# Substitutions in a minibinder against a bacterial phage tail protein

The target is a bacterial phage tail protein, or possibly one domain of it.

Target sequence: MTTKIIAVSGGFYFFGTEVKAPDGYVSLKSAAMFGGFGGGKGLPGVSRGDKSATVTLDRFDADEELFFPLTAVFAVMPSIDLYAFKGTTIR

Starting binder sequence: SRRKRRALRRLRRIVRKIMRGVRRIERGYMRKYNRAFREIRRDGGDSKKIKELHEQFLKFQDEAGKIRRPLRKILRIIDELEEELEQ

Structure prediction before any mutation:
């Protein structure tokens, strides 16, 4: 599973498909930025697709590849495909 | 009390509106950052330009965090106060 949620400096979260990155970076394709999430179990609940979990995503263009310097990344978490998740609202 | 609950709902709306603005700015910055990064790589990957762009990214994220963290704390406080009013 290459779909990931990443936690970035400043309290920002992103979802996308992890792809090969230059040394010192994490790269995501088909990416979105979190608008918010809920459902009682926090981010792990979203990543698992818990029945009560909700998340709002702001998509980048499908062909955009995002690059995050590893020094800004606090966590990389496996995730279900949030674009297919019933608790997801796309903006 | 009804007056207190109404005031909390109003404050929550204001804070959420500000948070939406911050997210819009961050998204715009991410597009610009990633465009600049791709351009530098396409032009030969000048390591000095990449380092400068990386430093700008870290600085922007740090400043954005200084704005977002207090706003998130305010939202948590509002949630706690609403819970107290329900009891």
């Amino acid at each position: 599973m290459t779909t990931k949620i990443i936690a970035v400096s400043g309290g920002f979260y992103f979802f996308g498909t992890e792809v090969k990155a230059p040394d010192g970076y994490v790269s995501l394709k088909s990416a979105a930025m979190f608008g918010g999430f809920g459902g009682g179990k926090g981010l792990p609940g979203v990543s698992r697709g818990d029945k009560s979990a909700t998340v709002t995503l702001d998509r980048f263009d499908a062909d955009e590849e995002l690059f995050f310097p590893l020094t800004a990344v606090f966590a990389v978490m496996p995730s279900i495909d949030l674009y297919a998740f019933k608790g997801t609202t796309i903006r | 009390s009804r007056r207190k609950r109404r005031a909390l709902r109003r404050l929550r709306r204001i804070v959420r509106k500000i948070m939406r603005g911050v997210r819009r700015i961050e998204r715009g910055y991410m597009r610009k950052y990633n465009r600049a990064f791709r351009e530098i790589r396409r032009d030969g990957g000048d390591s000095k330009k990449i380092k400068e762009l990386h430093e700008q990214f870290l600085k922007f994220q740090d400043e954005a965090g200084k704005i977002r963290r207090p706003l998130r704390k305010i939202l948590r406080i509002i949630d706690e106060l609403e819970e107290e009013l329900e009891q």

However plausible they look, all structures and binding effects here are computed predictions, with nothing measured.

## Valine in place of Leu58

What is your estimate: does valine in place of the binder's Leu58 improve, impair or maintain binding?

It is predicted to improve binding, and this design becomes the template, the running best on which trials build. In the binder's second helix, Leu58 rests against target Ala72, whereas the shorter valine only grazes target Thr71. Binder Arg68 also gains contact with target Gly11. Less bulk may let the helix settle more comfortably.

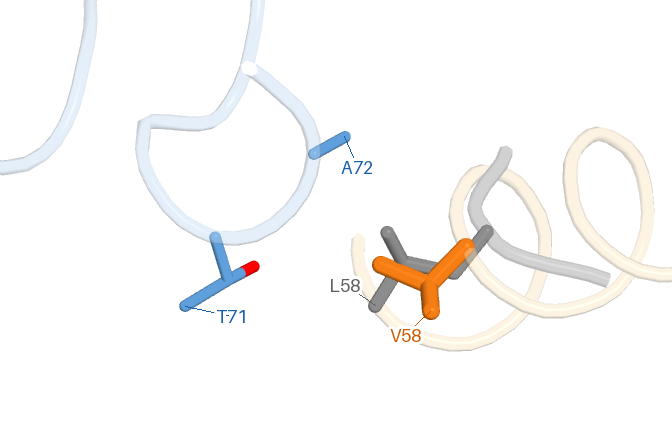
Valine (orange) in place of binder Leu58 (gray), with target Thr71 and Ala72 (blue). The close-ups each come from a single predicted structure, whose polar contacts are dashed; the text goes by what most predictions agree on, which may be fewer bonds.

## Phenylalanine in place of Tyr33

Would phenylalanine in place of the binder's Tyr33 hurt binding?

Yes, it is predicted to hurt badly, so the template stands. Tyr33, in the first helix, only brushes target Tyr25, Phe67 and Pro69, yet removing its hydroxyl leaves no reliably modelled complex. Such light contacts do not explain so large a loss.

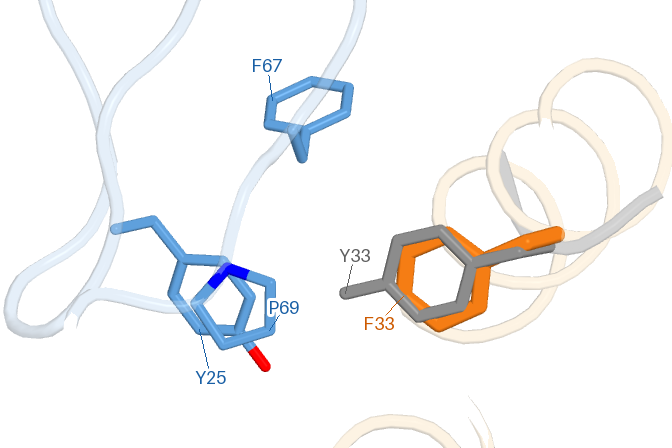
Phenylalanine in place of binder Tyr33, with target Tyr25, Phe67 and Pro69.

## Asparagine in place of Arg68

Can you tell me whether asparagine in place of the binder's Arg68 improves or worsens binding?

It improves predicted binding greatly and joins the template. From the second helix, arginine hydrogen-bonds to the backbone of target Gly11 and lies against Phe12. Asparagine does the same and adds a bond to the target's Gly10 backbone, while binder Arg72 also picks up Gly11. Glycines leave their backbone accessible, which probably suits a short amide.

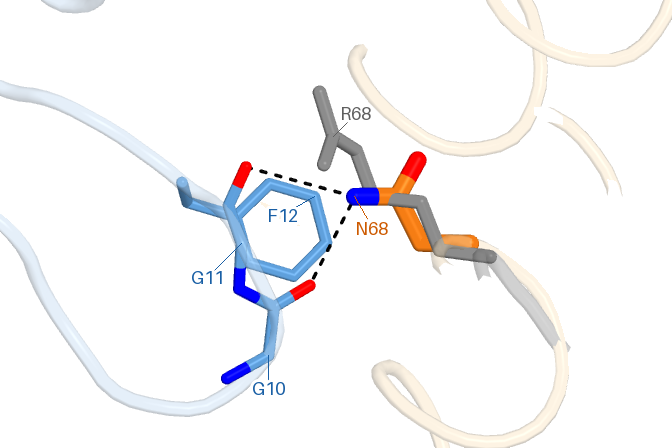
Asparagine in place of binder Arg68, with target Gly10, Gly11 and Phe12.

## Methionine in place of Arg27

Is methionine in place of the binder's Arg27 something I'd regret ordering?

Not really; predicted binding is about the same, and the template keeps arginine. Both side chains reach from the first helix to target Met33 and Phe60. Methionine gives up a hydrogen bond to the target's Arg59 backbone but touches its Asp58, and binder Arg31 loses a salt bridge to target Asp61. The shared nonpolar contact may be what counts.

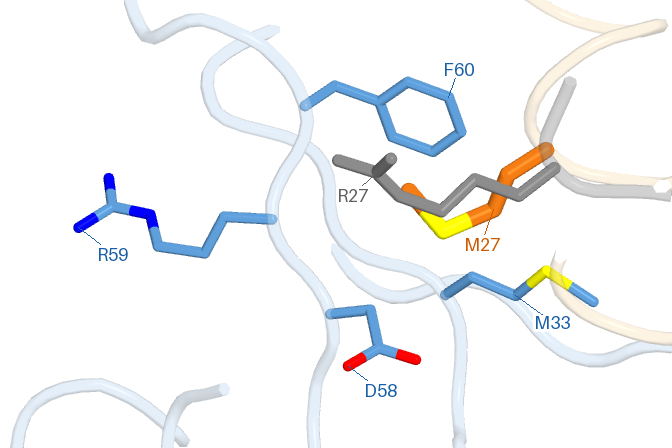
Methionine in place of binder Arg27, with target Met33, Asp58, Arg59 and Phe60.

## Aspartate in place of Asn34

Is aspartate in place of the binder's Asn34 an upgrade over the template?

No, it is a steep predicted downgrade and is dropped. Asn34, in the first helix, sits against target Leu66 and hydrogen-bonds to the backbone of Phe67. With aspartate, no dependable binding arrangement emerges. Aspartate's side chain cannot ordinarily donate a hydrogen bond, and it would bring negative charge near target Glu65; either could be responsible.

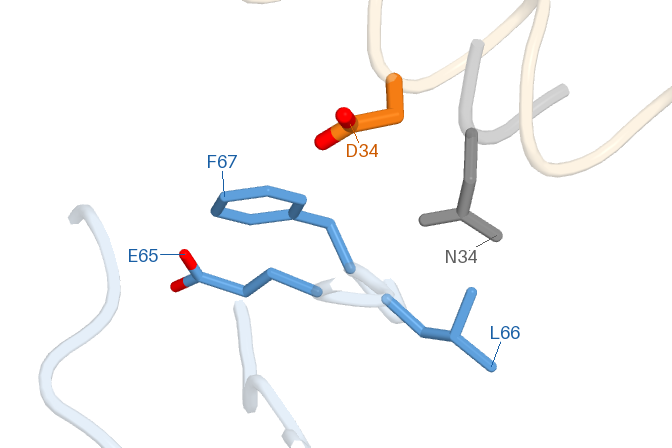
Aspartate in place of binder Asn34, with target Glu65, Leu66 and Phe67.

## Leucine in place of Gln61

Would you expect leucine in place of the binder's Gln61 to improve, impair or maintain binding?

It is expected to impair binding severely, so glutamine stays. Gln61, in the second helix, hydrogen-bonds to the backbone of target Ser9. Leucine touches target Val8, Ser9 and Phe12 but cannot make that bond. The first helix's contacts change too, with binder Met30 leaving target Phe60. Extra nonpolar contact seems a poor trade for a polar anchor.

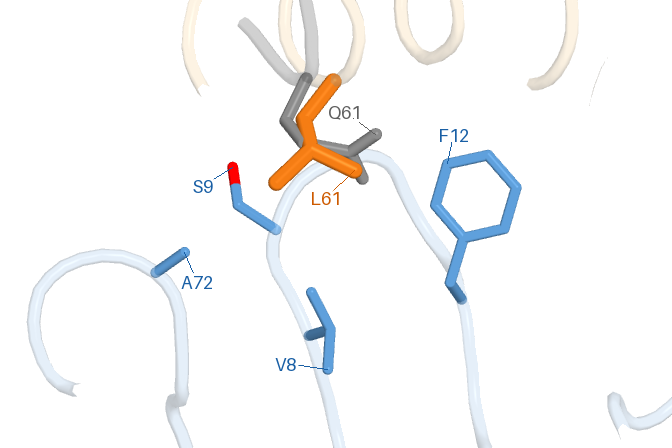
Leucine in place of binder Gln61, with target Val8, Ser9, Phe12 and Ala72.

## Tyrosine in place of Phe37, serine in place of Arg72

Would tyrosine in place of the binder's Phe37, with serine in place of its Arg72, hurt binding?

No, the pair has no real predicted effect and is not kept. In the first helix, tyrosine preserves the ring contacts with target Tyr25 and Phe67 but loses Pro22. In the second, serine gives up arginine's hydrogen bonds to target Tyr13 and the Gly11 backbone. Those bonds appear dispensable, unless the substitutions offset each other.

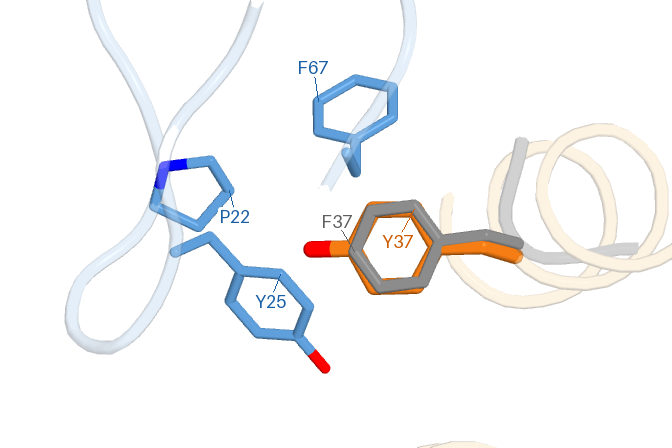
Tyrosine in place of binder Phe37, with target Pro22, Tyr25 and Phe67.

## Lysine in place of Arg38, methionine in place of Gln61

Does lysine in place of the binder's Arg38, with methionine in place of its Gln61, improve or worsen binding?

The pair worsens predicted binding and is set aside. Lysine, in the first helix, lies against target Phe67 as arginine does. Methionine touches target Ser9, Phe12 and Phe14 but, like leucine, loses the bond to Ser9's backbone. That makes methionine the likelier cause, though this trial cannot separate them.

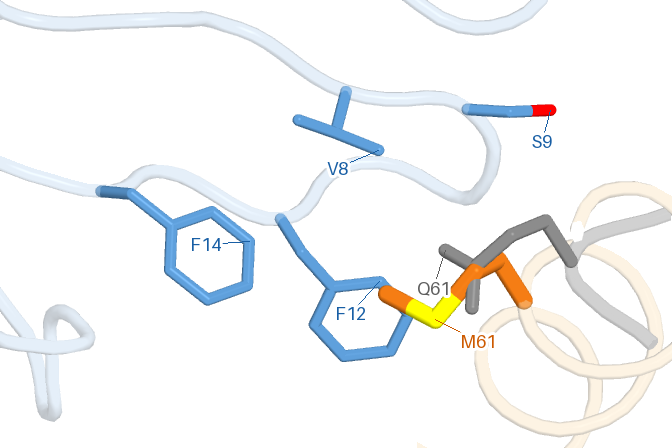
Methionine in place of binder Gln61, with target Val8, Ser9, Phe12 and Phe14.

## Asparagine in place of Gly65

Would I regret ordering asparagine in place of the binder's Gly65?

Probably; predicted binding gets much worse, and glycine remains. Gly65, in the second helix, just skims target Gly10. Asparagine presses against it, while binder Asn68 loses its bond to target Gly11 and its contact with Phe12. The added side chain may hold the helix away from this loop.

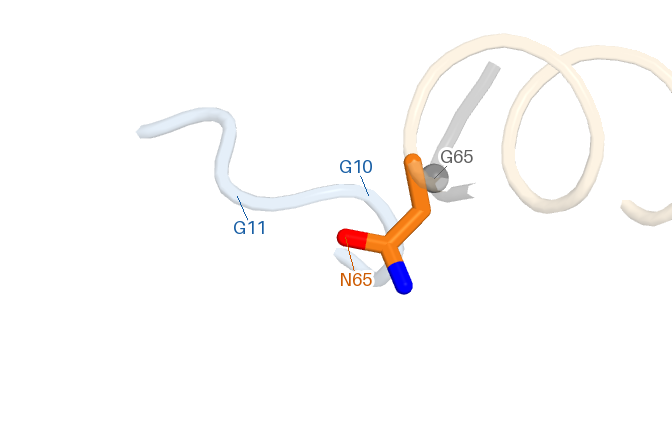
Asparagine in place of binder Gly65, with target Gly10 and Gly11.

## Asparagine in place of Arg38

Is asparagine in place of the binder's Arg38 an upgrade?

No, it is a sideways move in the prediction, leaving the template unchanged. Arginine lies against target Phe67, which the shorter asparagine scarcely reaches. Binder Arg41, a helical turn along, now contacts that ring and may compensate.

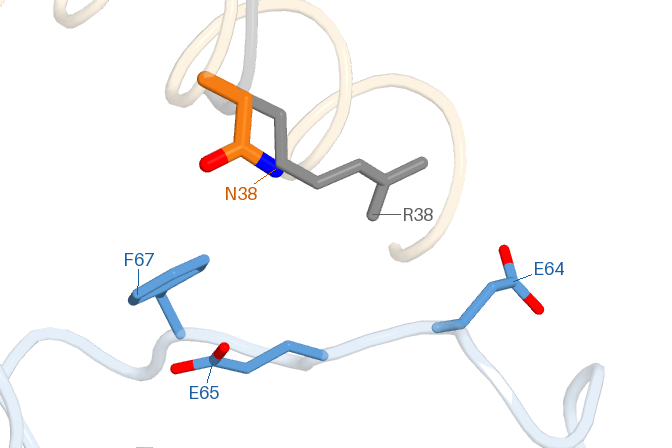
Asparagine in place of binder Arg38, with target Glu64, Glu65 and Phe67.

## Threonine in place of Asn34, lysine in place of Arg41

What is your estimate for threonine in place of the binder's Asn34, with lysine in place of its Arg41?

Predicted binding is maintained, and neither is carried forward. Threonine keeps the contact with target Leu66 and the bond to Phe67's backbone, and also touches Phe67. Lysine loses arginine's faint contacts with target Pro22 and Phe67, while binder Arg35 gains a salt bridge to target Glu64. Unlike aspartate, threonine is neutral and can donate a hydrogen bond, which may explain why it is tolerated.

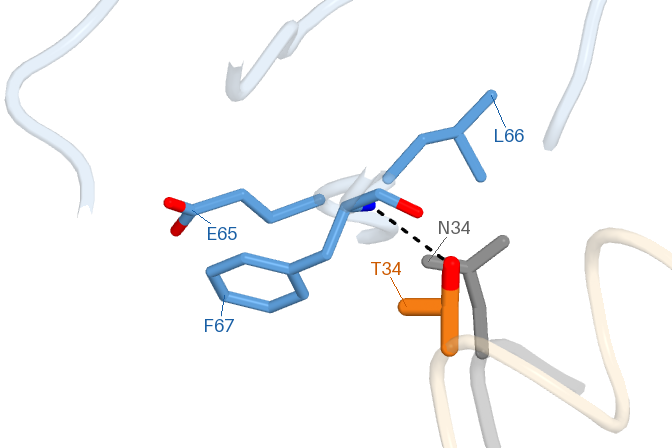
Threonine in place of binder Asn34, with target Glu65, Leu66 and Phe67.

## Tyrosine in place of Phe37, glutamate in place of Arg72

Would tyrosine in place of the binder's Phe37, with glutamate in place of its Arg72, hurt binding?

No real effect is predicted, so the template stands. Tyrosine again holds target Tyr25 and Phe67 without Pro22. Glutamate loses arginine's hydrogen bonds and only brushes target Gly11. With even a charge reversal tolerated in this pairing, binder position 72 appears to contribute little.

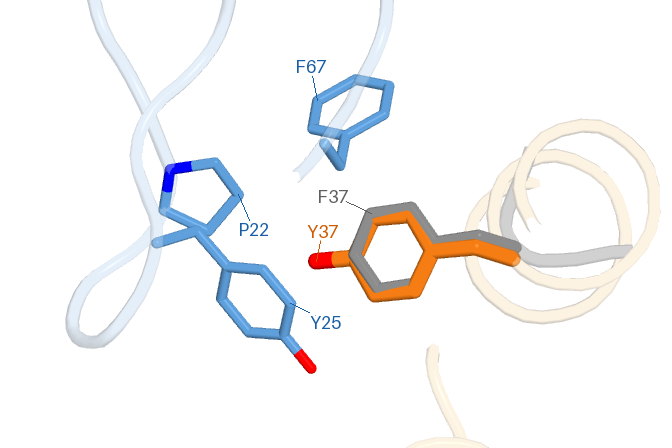
Tyrosine in place of binder Phe37, with target Pro22, Tyr25 and Phe67.

## Lysine in place of Arg23

Can you tell me whether lysine in place of the binder's Arg23 improves or worsens binding?

Neither; it looks neutral in the prediction and is not adopted. Both first-helix side chains lie along target Met33 and Gly35, but only arginine bonds to Gly35's backbone. A long, positively charged side chain seems sufficient without that bond.

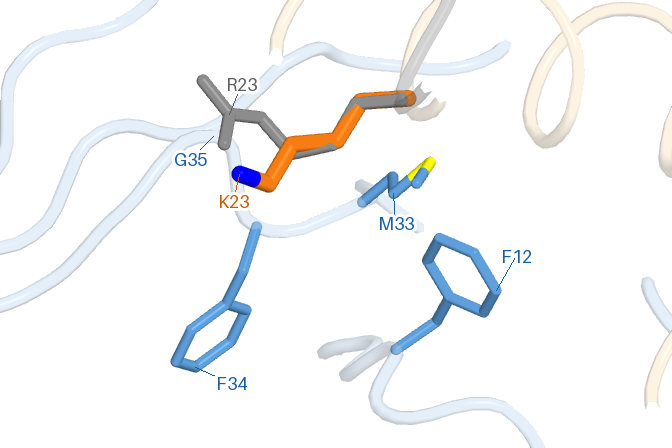
Lysine in place of binder Arg23, with target Phe12, Met33, Phe34 and Gly35.

## Glycine in place of Ala64

Is glycine in place of the binder's Ala64 an order I'd regret?

Probably; predicted binding gets worse, so alanine stays. Its methyl group, on the second helix, rests against target Phe12. Glycine loses that contact and merely grazes target Gly10. The missing packing could explain the loss, as could glycine's tendency to loosen helices.

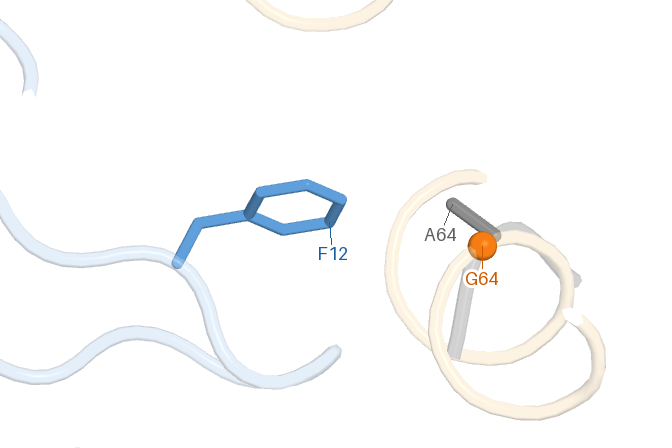
Glycine in place of binder Ala64, with target Phe12.

## Valine in place of Met30, glutamate in place of His54

Is valine in place of the binder's Met30, with glutamate in place of its His54, an upgrade?

Yes, it is a predicted upgrade, and both enter the template. In the first helix, valine keeps methionine's contacts with target Phe14, Phe60 and Phe68 and adds Leu66, suggesting that a compact branched side chain suits this nonpolar patch. In the second, glutamate trades histidine's hydrogen bond to target Thr71 for one to Tyr25, while still touching Pro69. Binder Tyr33 now bonds to target Tyr25 too, hinting at a role for its hydroxyl. Neither substitution can be credited alone.

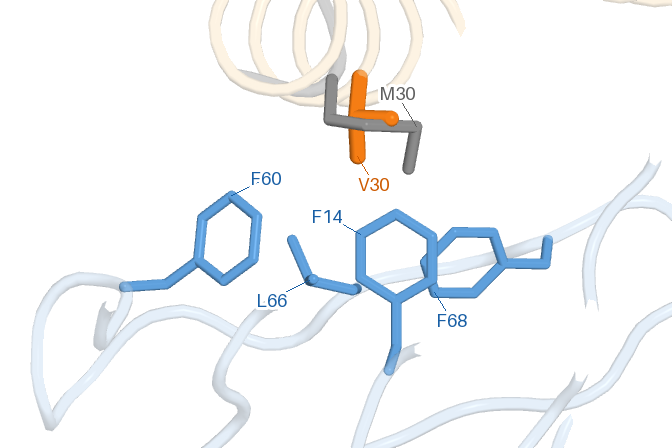
Valine in place of binder Met30, with target Phe14, Phe60, Leu66 and Phe68.

## Isoleucine in place of Val30, aspartate in place of Glu54

Would you expect isoleucine in place of the binder's Val30, with aspartate in place of its Glu54, to improve, impair or maintain binding?

The pair is expected to maintain it, and the template is retained. Isoleucine meets the same nonpolar patch, and aspartate still bonds to target Tyr25 and touches Pro69. Binder Tyr33 loses its bond to target Tyr25, so that bond seems inessential here. Both substituted positions appear to allow a small size change when the chemistry is preserved.

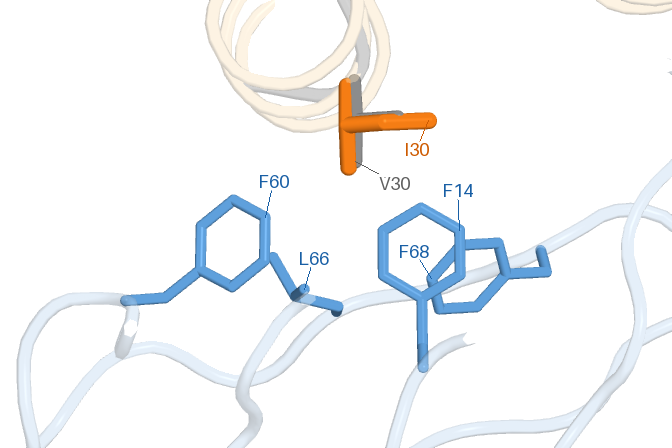
Isoleucine in place of binder Val30, with target Phe14, Phe60, Leu66 and Phe68.

## Aspartate in place of Asn34, alongside Val30 and Glu54

Would aspartate in place of the binder's Asn34 hurt binding in the present template?

Yes, it is predicted to hurt badly and is dropped. Asparagine here touches target Leu66 and Phe67 and bonds to the latter's backbone, while aspartate again yields no trustworthy complex. The repeat supports the inference that this site needs a neutral hydrogen-bond donor.

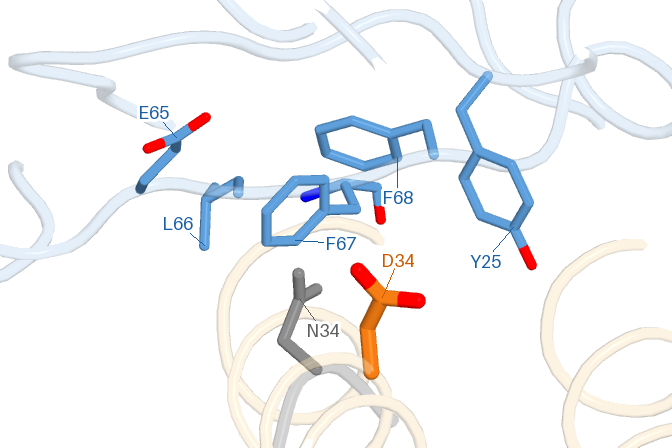
Aspartate in place of binder Asn34, laid onto the earlier design's pose, with target Tyr25, Glu65, Leu66, Phe67 and Phe68.

## The resulting design

Which design comes out best?

It carries valine in place of Met30, glutamate in place of His54, valine in place of Leu58 and asparagine in place of Arg68. Its interface is confidently modelled, and its predicted binding is far better than the starting binder's.

Final binder sequence: SRRKRRALRRLRRIVRKIMRGVRRIERGYVRKYNRAFREIRRDGGDSKKIKELEEQFVKFQDEAGKINRPLRKILRIIDELEEELEQ

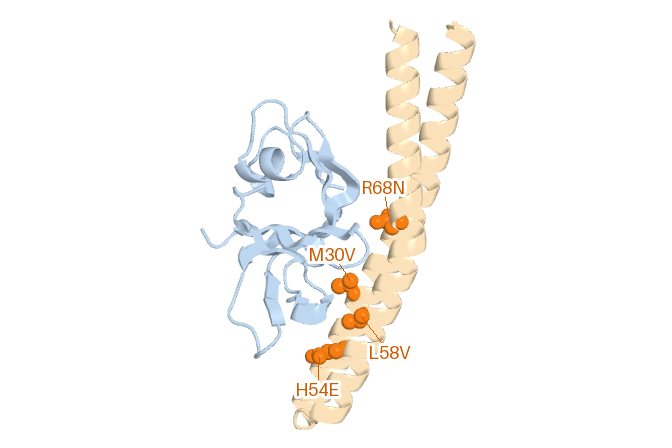
The whole final complex, with the target pale blue, the binder pale orange and side chains that differ from the start as orange spheres.

## What this target wants from a binder

What do the predictions favor?

On the binder's first helix, they favor valine or isoleucine at position 30 against the target's phenylalanine patch, tyrosine at 33, a neutral donor at 34 for the target's Phe67 backbone, and an aromatic ring at 37. On the second, they favor an acidic residue at 54 near target Tyr25, though this is tested only together with position 30, and valine over leucine at 58. Along the target's Ser9 to Phe12 stretch, they favor binder Gln61 and Asn68 for backbone hydrogen bonds, with Ala64 and Gly65 allowing a close fit.

Binder positions 23, 27, 38, 41 and 72 look more forgiving. The predictions argue against phenylalanine at 33, aspartate at 34, nonpolar replacements at 61, glycine at 64 and added bulk at 65.